# A nanobody against a Pseudomonas DUF2300 protein

A binder at this site had to cover hydrophobic side chains lying among charged and polar ones, while also pairing with exposed loop backbone. Burying the first kind is generally favorable, but burying a polar group without a partner carries a cost. The target was a DUF2300 domain-containing protein from Pseudomonas, possibly just one domain of it, and the binder was a 124-residue nanobody, numbered sequentially along its chain. All structures and binding outcomes here were predicted by modelling, not measured.

Target sequence: MDNPVASCEALPAAQDWLQKQRRGWRQRLESEVGYNEVNTFAVCRLAFGNPYVDRERQRIYVRGVLSLQDRLDLTHEYLHLAFDAHPNGQDETYIEGLARHLLLE

Starting nanobody: QVQLQESGGGLVQAGESLRLSCAASGGISSINVMGWFRQAPGKEREFVASIYWSNGASYAMDFVKGRFTISRDNSKNTLYLQMNSLKPEDTAVYYCAATRSIFMSKNSDSYDYWGQGTQVTVSS

At the start, the binder's CDR3 laid Phe103 against target Glu32, Tyr94, Leu98 and His101, while its residues 104 to 106 hydrogen-bonded along target residues 30 to 33. Binder Phe47, in the framework, touched target Val33. In CDR2, Tyr52 rested on the target loop from His86 to Asn88, and Tyr59 spanned target Val33, Gly34 and Pro87.

## The two target loops and the neighboring helices

Carrying Tyr59 to Gln, the binder was predicted to bind far worse than the starting design. The ring had covered target Val33, Gly34 and Pro87, and with glutamine the model found no reliable binding arrangement. A flexible amide was probably a poor cover for this nonpolar patch, and Tyr59 stayed.

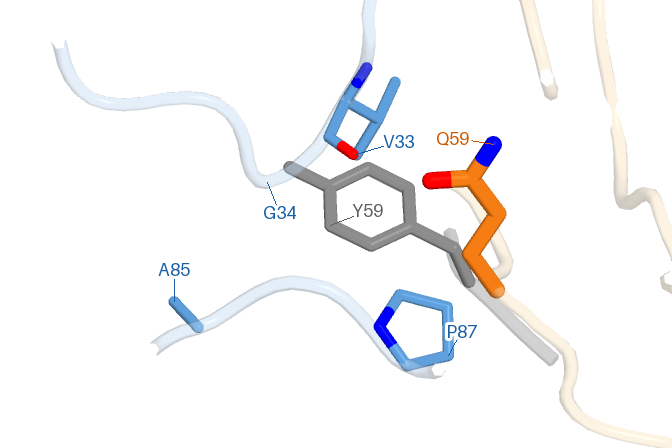
Tyr59 to Gln near target Val33, Gly34, Ala85 and Pro87, with the old side chain gray, the new one orange and target residues blue. In every panel, a dashed line is a polar contact in that particular model; some don't hold up in repeat predictions, and the text doesn't count them.

When introduced together, Ala57 to Arg, Phe103 to Trp and Asn107 to Lys improved predicted binding. Where alanine had grazed target Pro87, Arg57 lay against it, hydrogen-bonded to Asn88 and formed a salt bridge with Asp91. Trp103 left target Tyr94 but added Arg28, Leu29 and Leu102, and Lys107 settled closer to target Ser31. Binder Tyr52 gained hydrogen bonds to target His86 and Tyr94, while binder Ser105 and Lys106 each lost one to the target backbone. No single change could take the credit, and all three were carried forward.

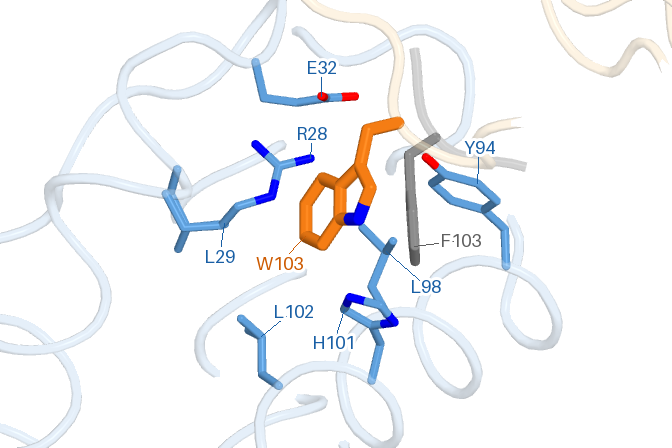
Phe103 to Trp among target Arg28, Leu29, Glu32, Tyr94, Leu98, His101 and Leu102.

Engineered into the best design so far, Ser105 to Thr greatly loosened predicted binding. Serine had only brushed target Ser31 and Glu32, whereas threonine hydrogen-bonded to Ser31 and, through its backbone, to Glu32. These contacts did not explain the loss, though a branched side chain may have strained CDR3. Serine was kept.

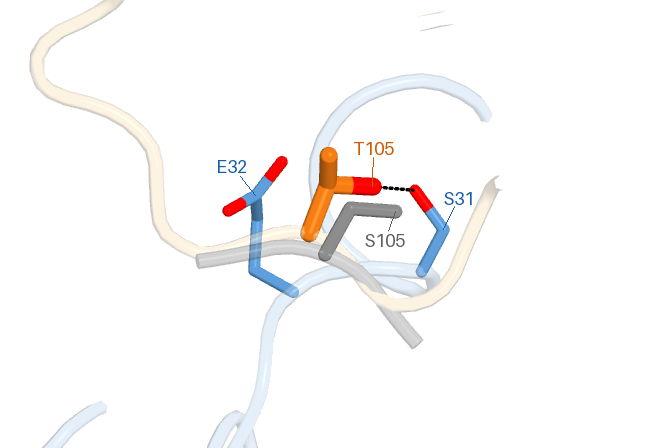
Ser105 to Thr beside target Ser31 and Glu32.

The Tyr59 to Trp mutant showed a gain in computed affinity and became the best design so far. Tyrosine had been touching target Val33 and Pro87, and tryptophan extended that coverage to Gly34 and Ala85. Such small residues leave a shallow surface, which probably suited the broad, flat indole.

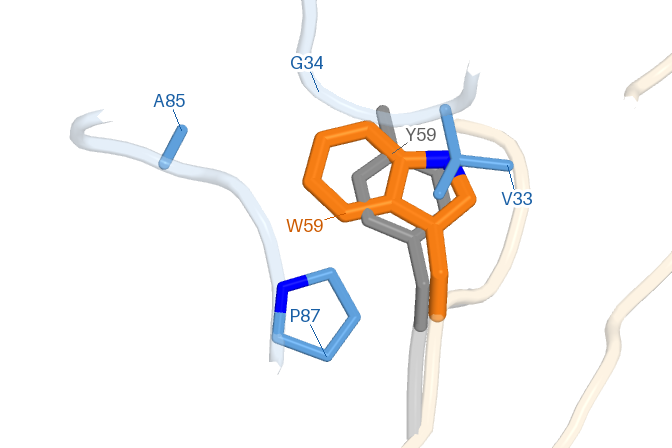
Tyr59 to Trp against target Val33, Gly34, Ala85 and Pro87.

With Arg57 to Gly, the binder was predicted to bind better, and glycine was adopted. It gave up the salt bridge to target Asp91 and the hydrogen bond to Asn88, keeping only a faint touch on Pro87 and Asn88. Binder Tyr52 withdrew from target His86 and Pro87, while binder Ile102, Trp103 and Met104 gained contact with target Gly97, Phe83 and His86, respectively. The salt bridge may have been worth less than the freedom for CDR3 to settle differently.

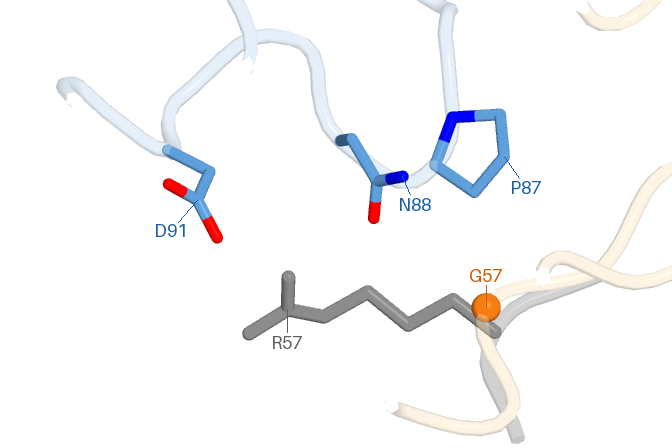
Arg57 to Gly near target Pro87, Asn88 and Asp91.

Introducing Ser105 to Gly severely impaired predicted binding, so serine stayed. The backbone hydrogen bond that this position now made to target Glu32 disappeared, as did the one from binder Ile102 to target Tyr94. Binder Trp103 and Met104 lost their new contacts, and Tyr52 returned to target His86 and Pro87. With both threonine and glycine faring badly, serine seemed to support the loop's shape without adding bulk.

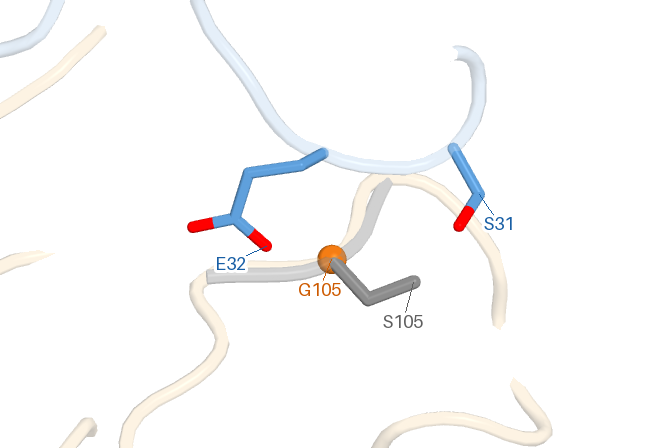
Ser105 to Gly beside target Ser31 and Glu32.

Placed in the best design so far, Trp59 to Phe sharply weakened modelled binding and was dropped. Phenylalanine touched target Val33 and Pro87 but missed Gly34 and Ala85, and binder Lys106 lost contact with target Glu32. Aromatic character alone was apparently not enough without the reach of the larger ring.

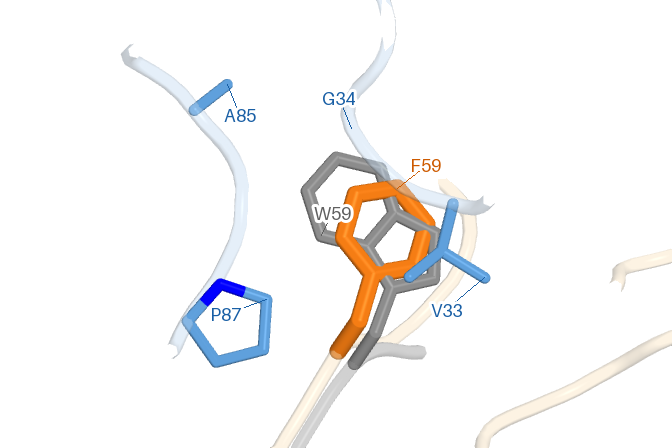
Trp59 to Phe against target Val33, Gly34, Ala85 and Pro87.

## CDR2 around target Val33 and Tyr94

The mutant combining Ser50 to Thr, Tyr52 to Ile and Ser58 to Ala lost predicted affinity and was set aside. Thr50 pressed against target Val33, which serine had hardly reached. Ile52 sat by target Asn88 instead of meeting Tyr94 as tyrosine had, and position 58 remained at the edge of target Pro87. Binder Lys106 again left target Glu32. Losing the contact between the two tyrosines was a plausible cause, but the changes could not be separated.

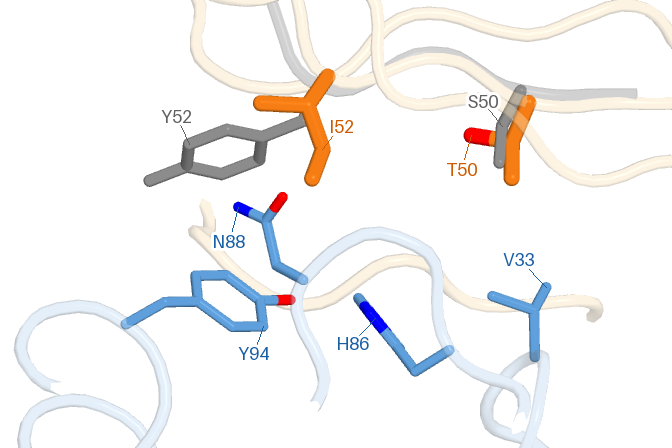
Tyr52 to Ile and Ser50 to Thr, with target Val33, His86, Asn88 and Tyr94.

Carrying Ser50 to Thr alone, the binder was predicted to bind better than the best design so far and replaced it. The added methyl group probably supplied a snug hydrophobic contact with target Val33. The gain came even though binder Met104 lost its packing on Val33, Trp103 left target Phe83, and Ser105 lost its backbone bond to target Glu32. The preceding loss therefore pointed to the changes at 52 or 58, or to the combination.

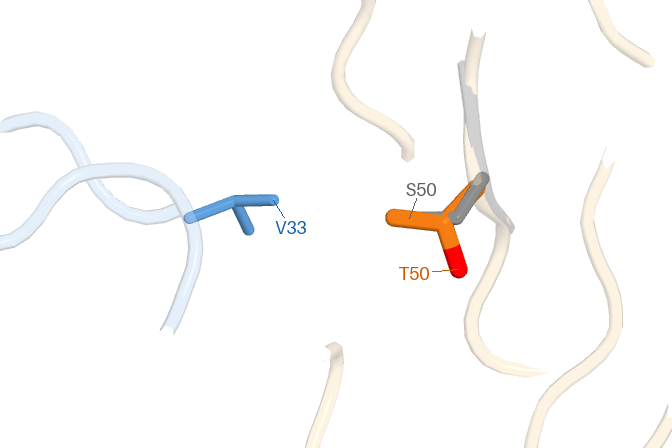
Ser50 to Thr beside target Val33.

## CDR3 at the helices and CDR2 at the loops

When introduced into this binder, Trp103 to Phe impaired predicted binding. Tryptophan had touched target Arg28, Leu29, Glu32, Leu98, His101 and Leu102, and by now also hydrogen-bonded to His101. Phenylalanine, smaller and without a ring NH, kept only the packing on Glu32, Leu98 and His101, and binder Lys106 lost a hydrogen bond it had regained to the target Glu30 backbone. This reversal showed that Trp103 contributed in its own right, and it was retained.

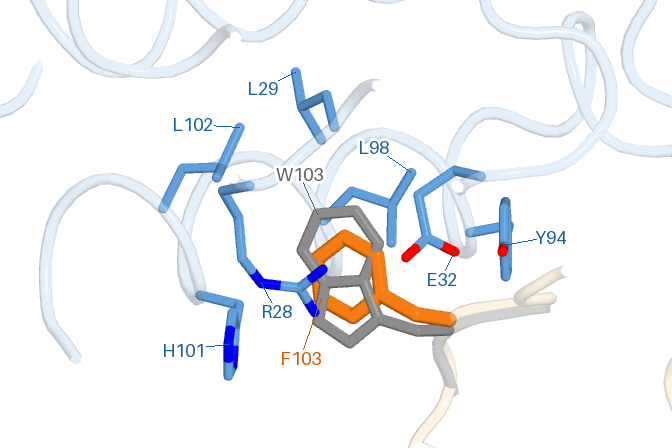
Trp103 to Phe among target Arg28, Leu29, Glu32, Leu98, His101 and Leu102.

Engineered in together, Trp59 to Phe, Ile102 to Thr and Met104 to Arg greatly loosened predicted binding and were discarded. No dependable complex emerged. Binder Ile102 had rested on target Gly97 and Leu98, and Met104 on target His86 and Pro87, so polar and charged groups were replacing hydrophobic contacts. However, Phe59 had already done badly alone, which left the cost of the other two unknown.

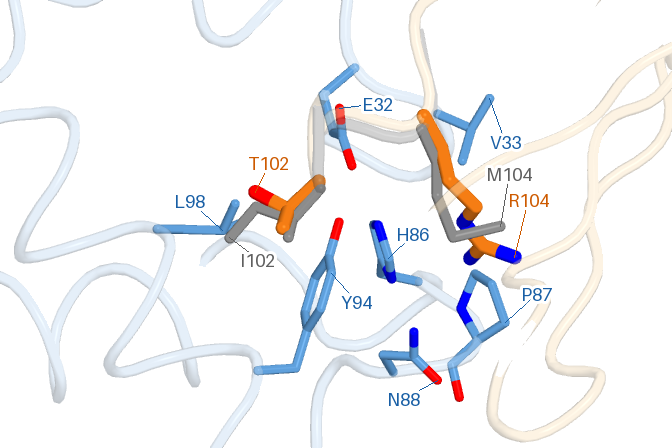
Met104 to Arg and Ile102 to Thr, with the mutant laid onto the earlier design's pose near target Glu32, Val33, His86, Pro87, Tyr94 and Leu98.

The Trp103 to Leu mutant showed a large loss in computed affinity and was not kept. Leucine touched only target Glu32 and His101, giving up the target leucines, Arg28 and the hydrogen bond to His101. Binder Met104 and Ser105 recovered contacts with target Val33 and Glu32, while Lys106 lost its bond to target Glu30. The order of tryptophan, phenylalanine, then leucine suggested a need for broad, flat coverage.

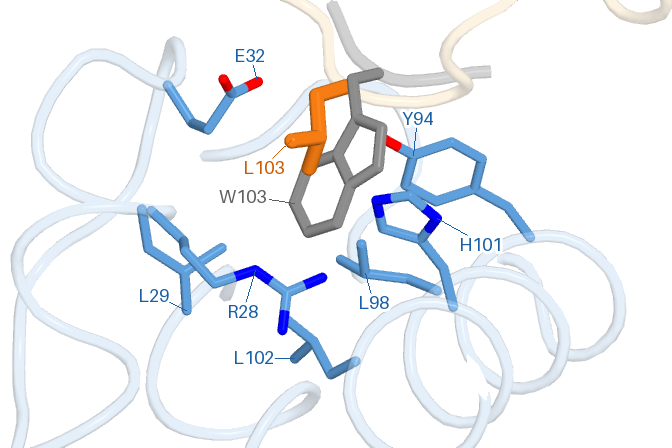
Trp103 to Leu among target Arg28, Leu29, Glu32, Leu98, His101 and Leu102.

Carrying Ser58 to Phe, the binder was predicted to bind about as well as the best design so far, which kept its serine. Both residues merely skimmed target Pro87. The ring probably added little because it found no surface to cover.

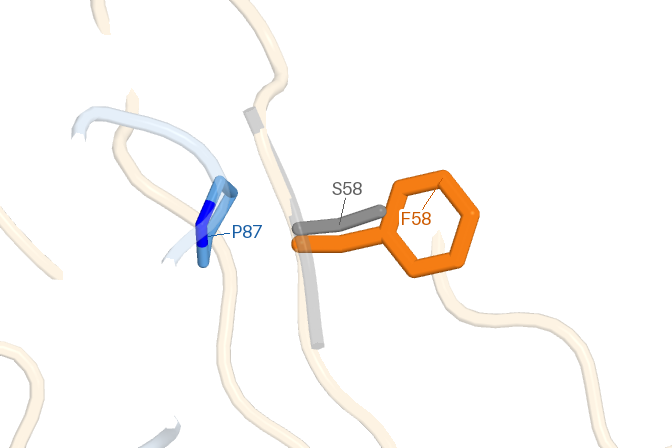
Ser58 to Phe near target Pro87.

Introducing Trp59 to Gln badly impaired predicted binding, and tryptophan stayed. The indole had covered target Val33 and Gly34, and the glutamine mutant could not be placed with confidence. As in the starting design, a polar chain seemed unable to stand in for the ring.

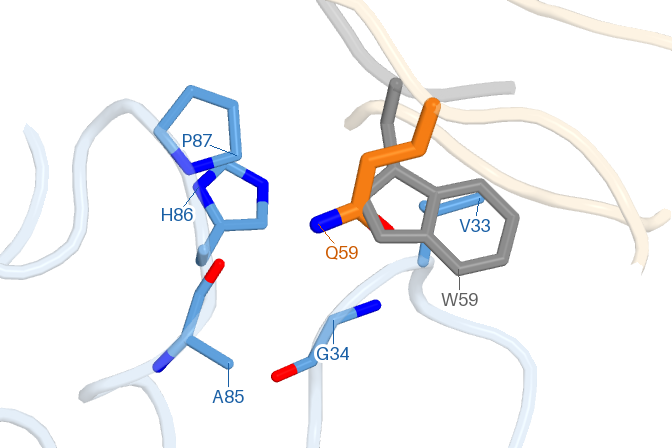
Trp59 to Gln near target Val33, Gly34, Ala85, His86 and Pro87.

Built into the best design so far, Tyr52 to Phe, Trp59 to Thr and Ile102 to Phe greatly weakened modelled binding and were rejected. They removed a hydroxyl near target Tyr94, took the indole off target Val33 and Gly34, and added bulk by target Gly97 and Leu98. No trustworthy arrangement resulted. Losing Trp59 might have sufficed, so neither phenylalanine could be judged.

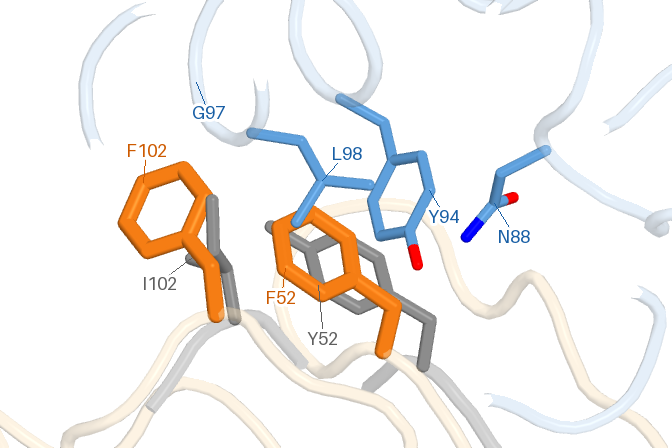
Ile102 to Phe and Tyr52 to Phe, with target Asn88, Tyr94, Gly97 and Leu98.

The Trp59 to Gly mutant showed a steep loss in predicted affinity and was dropped. Position 59 left target Val33 and Gly34 for a marginal touch on Pro87 and Asn88, and binder Asn55 lost its hydrogen bond to target Asn88. The shift suggested that the indole also helped hold CDR2 in position.

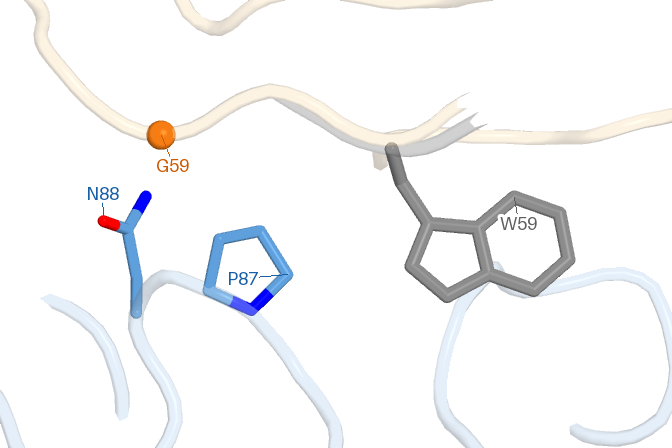
Trp59 to Gly, with the old binder laid onto the new pose near target Pro87 and Asn88.

Carrying Asn55 to Ser, Ser58 to Ala and Met104 to Leu, the binder was predicted to bind far worse, and none was kept. The model gave no convincing complex. Serine may have been too short for the hydrogen bond to target Asn88, or branched leucine may have fitted target His86 and Pro87 less well than flexible methionine. Position 58 had been peripheral, but no change was isolated.

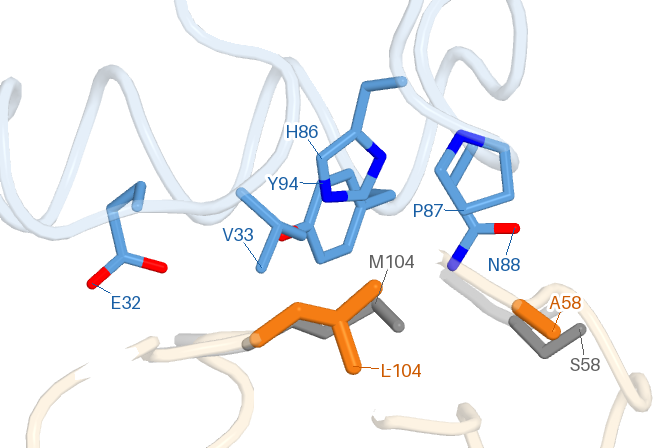
Met104 to Leu and Ser58 to Ala, with target Glu32, Val33, His86, Pro87, Asn88 and Tyr94.

When introduced alone, Ile102 to Val impaired predicted binding, so isoleucine stayed. Valine preserved the backbone hydrogen bond to target Tyr94 but leaned on that residue instead of Gly97 and Leu98. Binder Trp103 also lost its hydrogen bond to target His101. Isoleucine's extra carbon probably helped reach the helix and seat its neighbor.

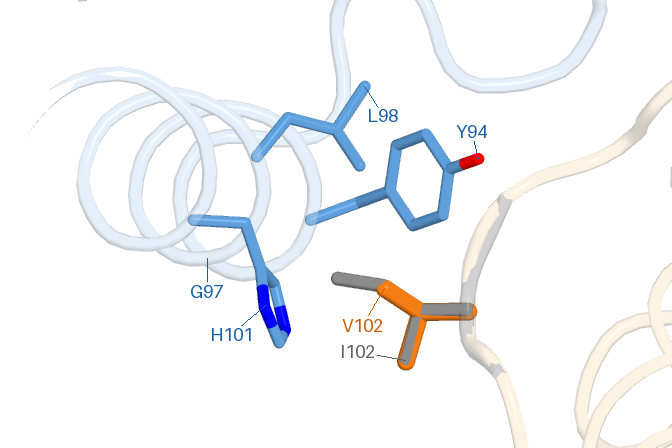
Ile102 to Val beside target Tyr94, Gly97, Leu98 and His101.

## The interface as a whole

The best design overall carried Ser50 to Thr, Ala57 to Gly, Tyr59 to Trp, Phe103 to Trp and Asn107 to Lys. It was predicted to bind far better than the start, with a confidently modelled interface.

Final nanobody: QVQLQESGGGLVQAGESLRLSCAASGGISSINVMGWFRQAPGKEREFVATIYWSNGGSWAMDFVKGRFTISRDNSKNTLYLQMNSLKPEDTAVYYCAATRSIWMSKKSDSYDYWGQGTQVTVSS

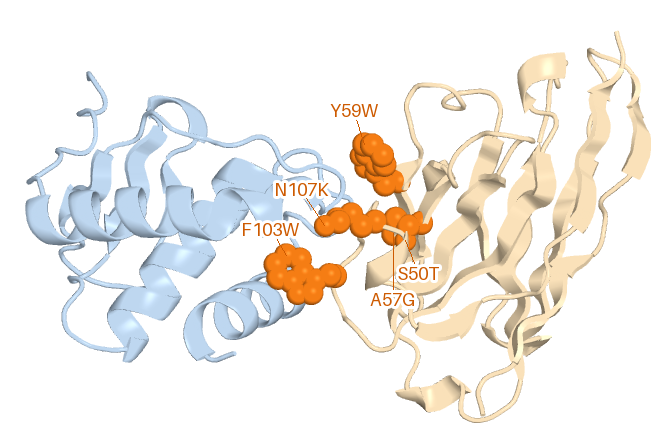
The whole final complex, with the target pale blue, the binder pale orange and side chains that differ from the start as orange spheres.

The predictions favored tryptophan at two binder positions. Trp59 covered target Val33 and Gly34, with binder Thr50 and Phe47 also enclosing Val33. Trp103 spread across the target helices and hydrogen-bonded to His101, supported by binder Ile102 on target Gly97 and Leu98.

Between these anchors, binder Met104 and Lys106 paired with the backbone of target residues 30 to 33, and serine was preferred at 105 over threonine or glycine. Binder Tyr52, Asn55, Met104 and Lys107 contacted the target but were never changed alone, so their side-chain needs remained uncertain.

The predictions argued against smaller side chains at binder positions 59 and 103, and against shortening Ile102. They preferred glycine at 57 to an arginine paired with target Asp91, and gave no reward for a ring at 58. Overall, they favored close hydrophobic coverage and backbone pairing over extra polar side-chain contacts.